# Fitting a minibinder to rubrerythrin

The surface this binder covers is formed by two helical stretches of an archaeal rubrerythrin, where aromatic and aliphatic side chains lie among polar and charged ones. The binder is a helical protein of 90 residues. Every structure and binding effect here comes from computation, not measurement.

Target sequence: MDLEGLSLEELFYTAIKAEMDSKEAYSIMAGITRNAFLKDRFRFLAGEEEKHRSFLTQQYEVQFPSKALELPAVSHVPLPEIDVKNGHLSISDLLQQAMNAERAACDFYQSFAKFVKSDKALATTLGYFARMEESHYQMLKQELEAEEEFETFDNFNPGMHLGP

Starting binder: KVDRELYFDLFMDALADAASGDPEAVEQLKAVLENFKTMYEAAGERGEYEEEYRELFENILEEIDEFAAAAGVDPDLTQEVKEMIEEILS

Each variant is made from the running best and compared with it, beginning with the starting binder. Changes are always in the binder, and the residues they touch are always the target's.

## 1. Positions 1 and 39

Binder Lys1 makes backbone hydrogen bonds with target Ser54 and Gln58, while Met39, in the second helix, rests against Gln58, Gln59 and Val62. What happens with Lys1Ser and Met39Gln?

Result: By the model, this variant is more likely to bind, and it becomes the running best. Ser1 keeps only the Ser54 bond. Gln39 lies against Phe55 and Val62 and hydrogen-bonds to Gln59. An amide may suit this partly polar patch, though neither change is tested alone.

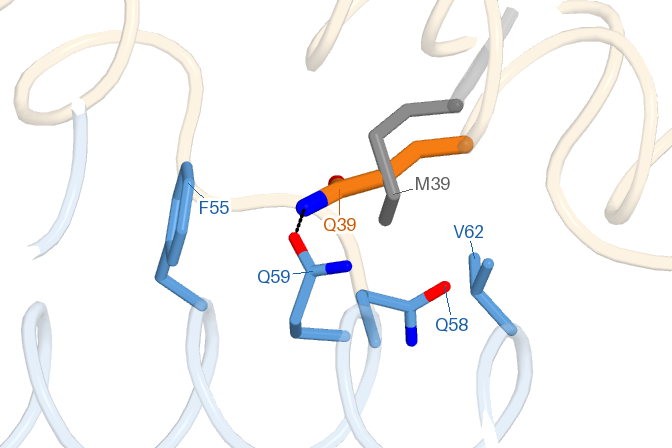
Met39Gln beside target Phe55, Gln58, Gln59 and Val62, with the old side chain gray, the new one orange and target residues blue. In every panel, a dashed line is a polar contact in that particular model; the description keeps to bonds found in a majority of the models.

## 2. Positions 1, 49 and 63

Binder Ser1 bonds to target Ser54, the loop residue Tyr49 leans on Gln58, and Glu63, in the third helix, has no stable partner. How do Ser1Lys, Tyr49Asp and Glu63His fare?

Result: The model finds binding far less likely. Lys1 regains its Gln58 bond, but neither Asp49 nor His63 holds a contact. Losing the aromatic ring beside Gln58 may contribute.

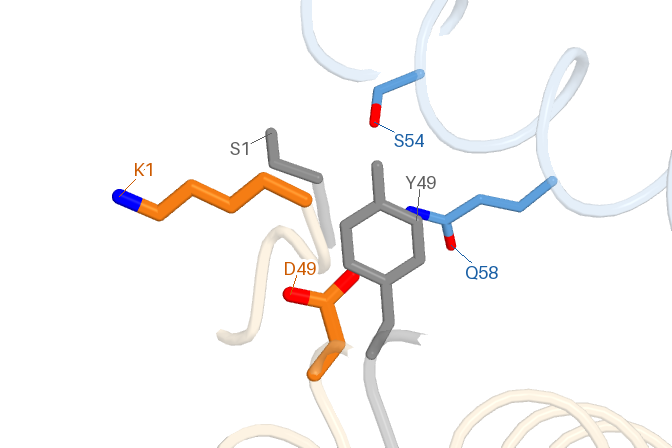
Ser1Lys and Tyr49Asp with target Ser54 and Gln58.

## 3. Positions 24, 32 and 38

In the binder's second helix, Glu24 has no lasting contact, Val32 meets target Tyr128, and Thr38 grazes Val62. What follows from Glu24Tyr, Val32Ser and Thr38Pro?

Result: Predicted binding becomes far less likely, and the variant cannot be placed reliably on the target. With no contacts to read, chemistry offers only a guess: proline disrupts helices, and serine gives up a nonpolar surface.

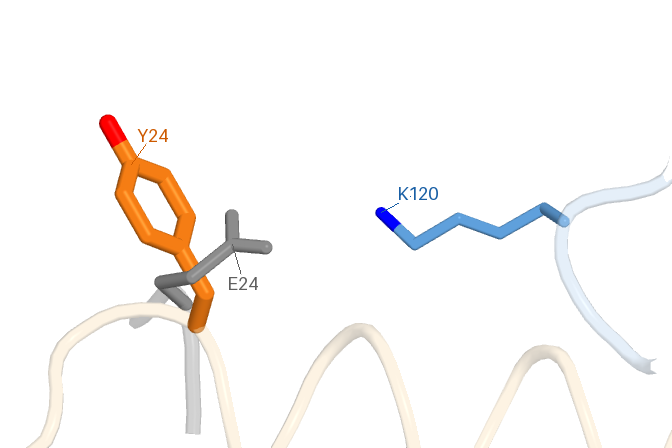
Glu24Tyr near target Lys120, with the variant overlaid on the earlier pose.

## 4. Positions 17 and 57

Binder Asp17, in the first helix, hydrogen-bonds to target Tyr128 and forms a salt bridge with Arg131. Phe57, in the third, has no regular target contact. What do Asp17Phe and Phe57Leu do?

Result: This pair is far less likely to bind, by the model. Neither new residue engages the target, and contacts near the binder's N-terminus disappear. Asp17's bonds go unreplaced here, and Leu57 might also disturb the binder's own packing.

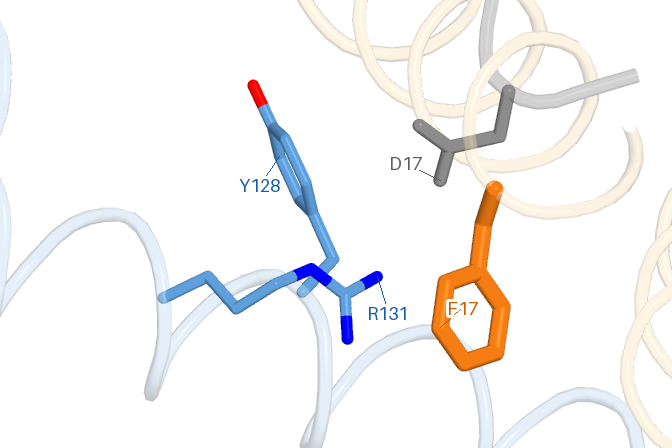
Asp17Phe with target Tyr128 and Arg131.

## 5. Positions 1 and 7

Binder Ser1 bonds to target Ser54, and Tyr7, in the first helix, sits against Phe55. How does the design respond to Ser1Lys and Tyr7Lys?

Result: Its modelled chance of binding falls sharply. Both lysines bond to Gln58, and Lys7 still reaches Phe55, but binder Leu10 loses Met132 and Ala14 loses Tyr128. A charge beside Phe55 may be unwelcome, although Ser1Lys could share the blame.

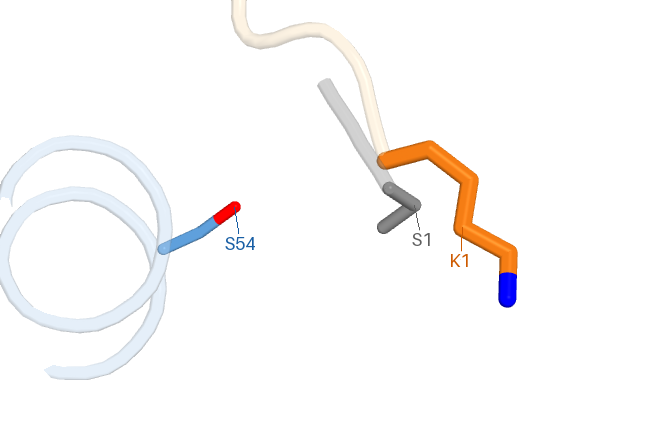
Ser1Lys with target Ser54.

## 6. Positions 13 and 53

Binder Asp13, in the first helix, touches target Tyr128, while Tyr53, in the third, hydrogen-bonds to Gln58. Where do Asp13Leu and Tyr53Asn lead?

Result: The variant is far less likely to bind in the model. Leu13 covers Tyr128 and Met132, but Asn53 loses touch with the target, and binder Arg46 also lets go of Gln58. Asparagine is probably too short to stand in for tyrosine.

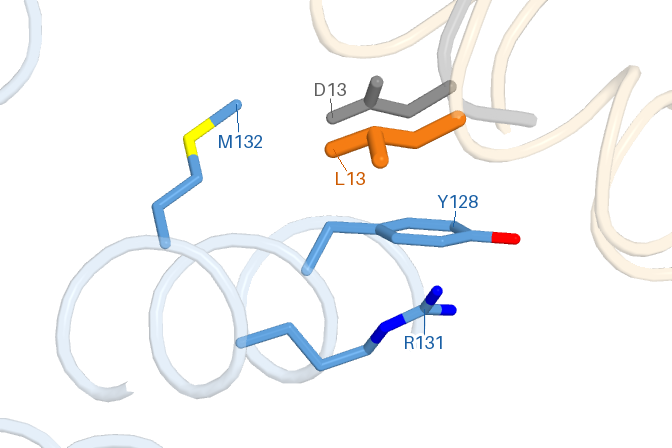
Asp13Leu with target Tyr128, Arg131 and Met132.

## 7. Positions 24, 39 and 46

Along the binder's second helix, Glu24 is unpartnered, Gln39 meets target Phe55, Gln59 and Val62, and Arg46 bonds to Gln58 and touches Glu61. What comes of Glu24Met, Gln39Asp and Arg46Ile?

Result: Binding is far less likely, by the model, and the binder shifts position. Met24 finds Gly127 and Arg131, but Asp39 retains only the Gln59 bond and Ile46 makes no stable contact. The shorter side chains at 39 and 46 plausibly loosen this end of the interface.

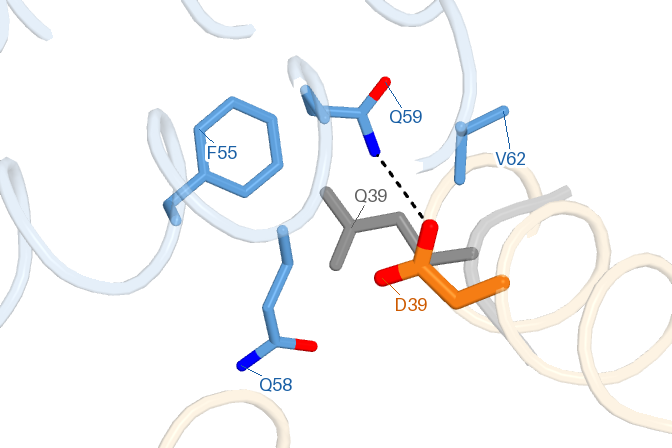
Gln39Asp with target Phe55, Gln58, Gln59 and Val62.

## 8. Positions 6 and 39

Binder Leu6, in the first helix, nestles among target Lys51, His52, Phe55, Phe129 and Met132. Gln39 touches Phe55 and Val62 and bonds to Gln59. What is the effect of Leu6Phe and Gln39Lys?

Result: The model rates this variant far less likely to bind. Phe6 keeps the same neighbours, and Lys39 keeps Phe55 and the Gln59 bond while trading Val62 for Gln58. Binder Arg46 loses its Gln58 bond. Crowding or added charge might matter, but these modest contact changes do not explain so large a drop.

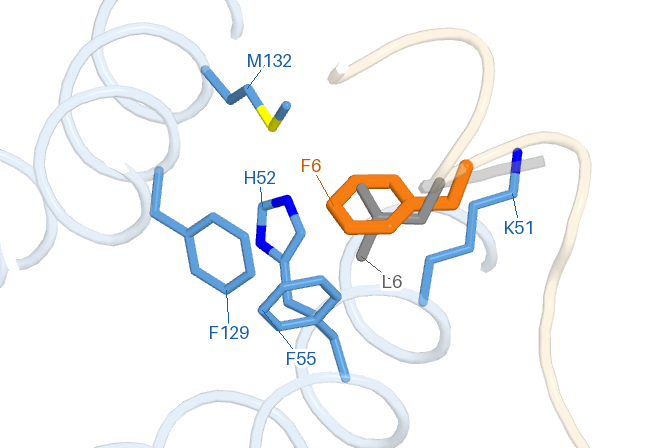
Leu6Phe among target Lys51, His52, Phe55, Phe129 and Met132.

## 9. Positions 6, 13 and 24

Binder Leu6 occupies that same cluster around target Phe55, Asp13 touches Tyr128, and Glu24 lacks a partner. What about Leu6Met, Asp13Glu and Glu24Tyr?

Result: By the model, binding is about as likely as before, so the running best stands. Met6 now lies against Glu50 and Lys51. Glu13 forms a salt bridge with Lys51 but approaches the like-charged Glu48, and Tyr24 brushes Gly127 and Arg131. Gains and losses may cancel as the first helix settles differently.

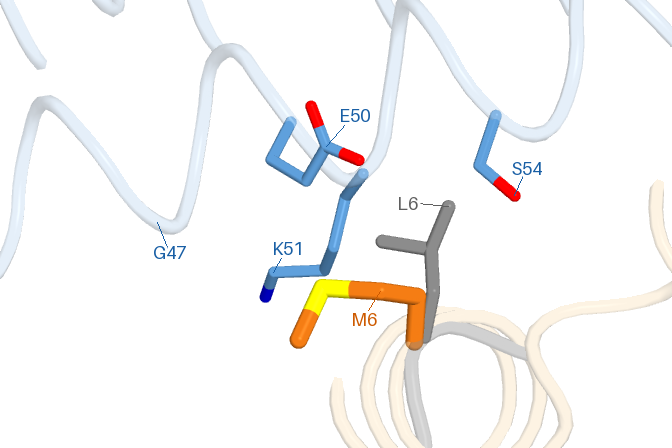
Leu6Met with target Gly47, Glu50, Lys51 and Ser54, the old binder overlaid on the new pose.

## 10. Positions 10 and 39

Binder Leu10, in the first helix, contacts target Phe55, Tyr128, Phe129 and Met132, while Gln39 spans Phe55, Gln59 and Val62. How do Leu10Met and Gln39Ala compare?

Result: They leave the design less likely to bind, by the model. Met10 keeps leucine's partners and adds Thr125, whereas Ala39 only skims Val62. The lost reach and hydrogen bond at 39 seem the likelier cause.

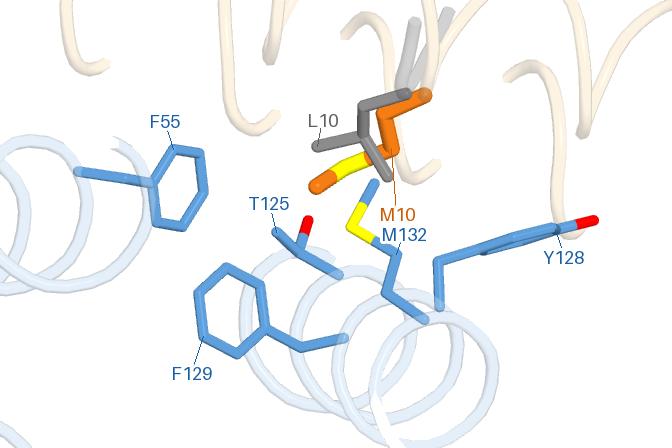
Leu10Met with target Phe55, Thr125, Tyr128, Phe129 and Met132.

## 11. Positions 42 and 53

Binder Ala42, in the second helix, is in faint contact with target Val62, and Tyr53 bonds to Gln58. What do Ala42Val and Tyr53Asn bring?

Result: Binding becomes far less likely in the prediction. Val42 presses against Val62, but binder positions 46, 49 and 53 all lose Gln58. This echoes variant 6 and suggests that Tyr53 helps organise the side chains around that glutamine.

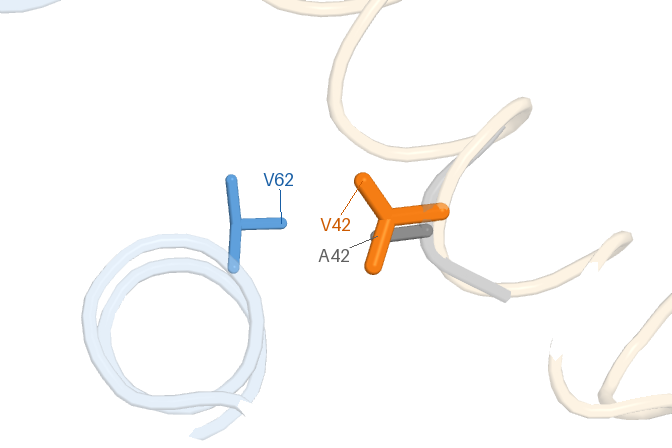
Ala42Val with target Val62.

## 12. Positions 7, 17 and 35

Binder Tyr7 rests on target Phe55, and Asp17 bonds to Tyr128 and Arg131. Asn35, in the second helix, bonds to Gln59 and touches Ala121. What happens with Tyr7Leu, Asp17Phe and Asn35Thr?

Result: The model judges this variant more likely to bind, making it the running best. Leu7 keeps Phe55, Thr35 meets Phe55 and Ala121, and Phe17 lies against Tyr128, Arg131 and Met132. Binder positions 1, 3 and 5 lose contacts, while Glu24 now pairs with Arg131.

Asp17Phe found no partner in variant 4, so its value appears to depend on the accompanying changes. Smaller side chains at 7 and 35 may let the helices settle so that the ring can engage.

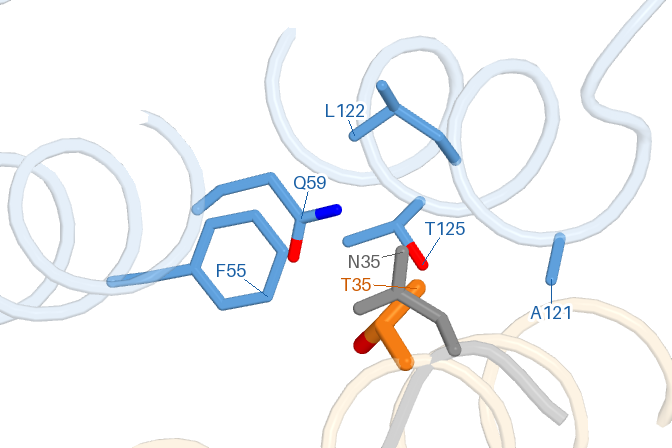
Asn35Thr with target Phe55, Gln59, Ala121, Leu122 and Thr125.

## 13. Positions 17, 31 and 35

Binder Phe17 covers target Tyr128, Arg131 and Met132, and Thr35 touches Phe55 and Ala121. Ala31, in the second helix, meets Ala121 and Thr124 and makes a backbone hydrogen bond with Thr125. How do Phe17Leu, Ala31Gly and Thr35Leu fare?

Result: The trio is less likely to bind, by the model. Leu35 adds Gln59, Leu122 and Thr125, but Leu17 loses Met132 and Gly31 keeps only the backbone bond. Those losses, along with glycine's poor helix stability, may outweigh the gain.

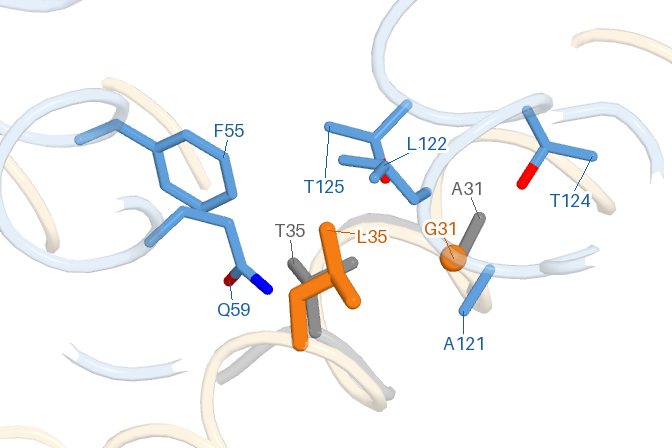
Thr35Leu and Ala31Gly with target Phe55, Gln59, Ala121, Leu122, Thr124 and Thr125.

## 14. Positions 9, 24 and 32

Binder Asp9, in the first helix, touches target Lys51, Glu24 forms a salt bridge with Arg131, and Val32 has a backbone hydrogen bond with Thr125. What follows from Asp9Ser, Glu24Val and Val32Lys?

Result: The model makes binding far less likely and finds no trustworthy placement. Removing acids beside basic target residues could hurt, as could a long, charged side chain where the helix approaches closely, but no contacts are available to confirm either idea.

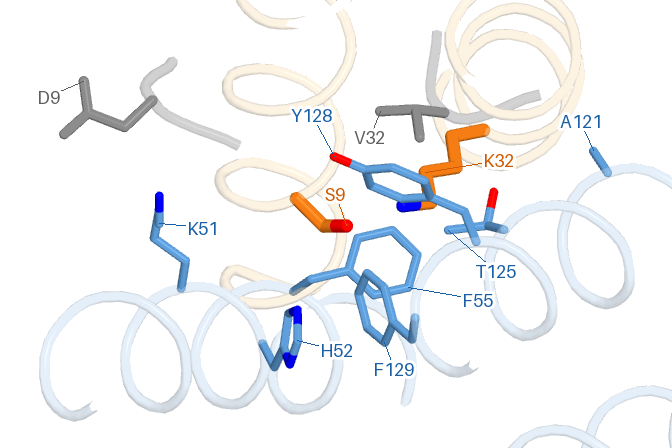
Val32Lys and Asp9Ser near target Lys51, Phe55, Thr125 and Tyr128, with the variant overlaid on the earlier pose.

## 15. Positions 13 and 53

Binder Asp13 now pairs with target Lys51, close to the like-charged Glu48, and Tyr53 still bonds to Gln58. What do Asp13Tyr and Tyr53His do?

Result: This variant is far less likely to bind, by the model, and its position on the target is uncertain. Tyrosine cannot make the salt bridge and histidine may fall short of Gln58, though both explanations are conjecture.

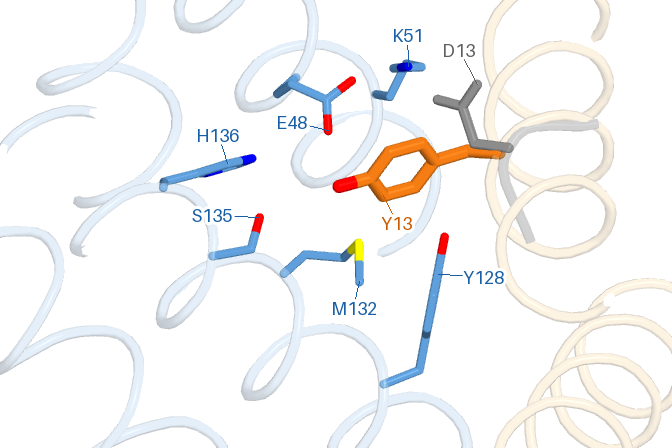
Asp13Tyr near target Glu48, Lys51, Tyr128 and Met132, with the variant overlaid on the earlier pose.

## What this target asks of a binder

The best design overall is variant 12, carrying Lys1Ser, Tyr7Leu, Asp17Phe, Asn35Thr and Met39Gln. By the model, it is far more likely to bind than the starting binder, and its interface is predicted with confidence.

Final binder: SVDRELLFDLFMDALAFAASGDPEAVEQLKAVLETFKTQYEAAGERGEYEEEYRELFENILEEIDEFAAAAGVDPDLTQEVKEMIEEILS

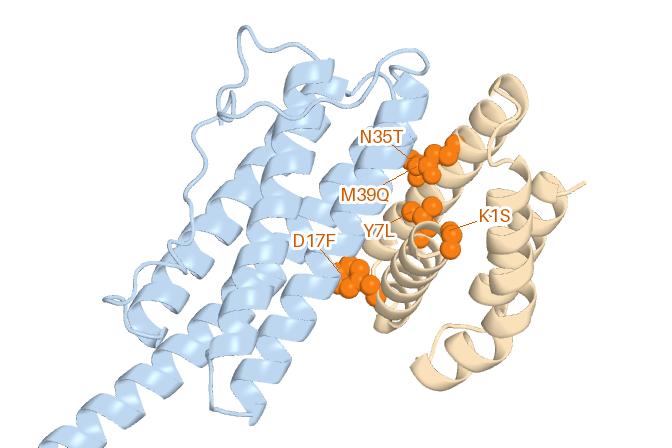
The final complex, with the target pale blue, the binder pale orange and side chains that differ from the start as orange spheres.

The predictions favor a largely nonpolar centre. Binder Leu7, Leu10, Thr35 and Phe36 gather around target Phe55, while Phe17, in this setting, covers Tyr128 and Met132. Compact side chains at binder positions 31 and 32 suit the close approach to target Thr125.

Around that centre, they favor polar side chains with enough reach: binder Gln39 for target Gln59, Tyr53 for Gln58, and Arg46 for Glu61. Binder acids complement the target's basic residues, with Asp13 at Lys51 and Asp22 and Glu24 at Arg131.

The predictions argue against replacing binder Tyr53, placing charges at 7, 32 or 39, and putting proline or glycine into the second helix. Because every variant combines changes, these preferences remain inferences, and an added contact alone is no guarantee of better predicted binding.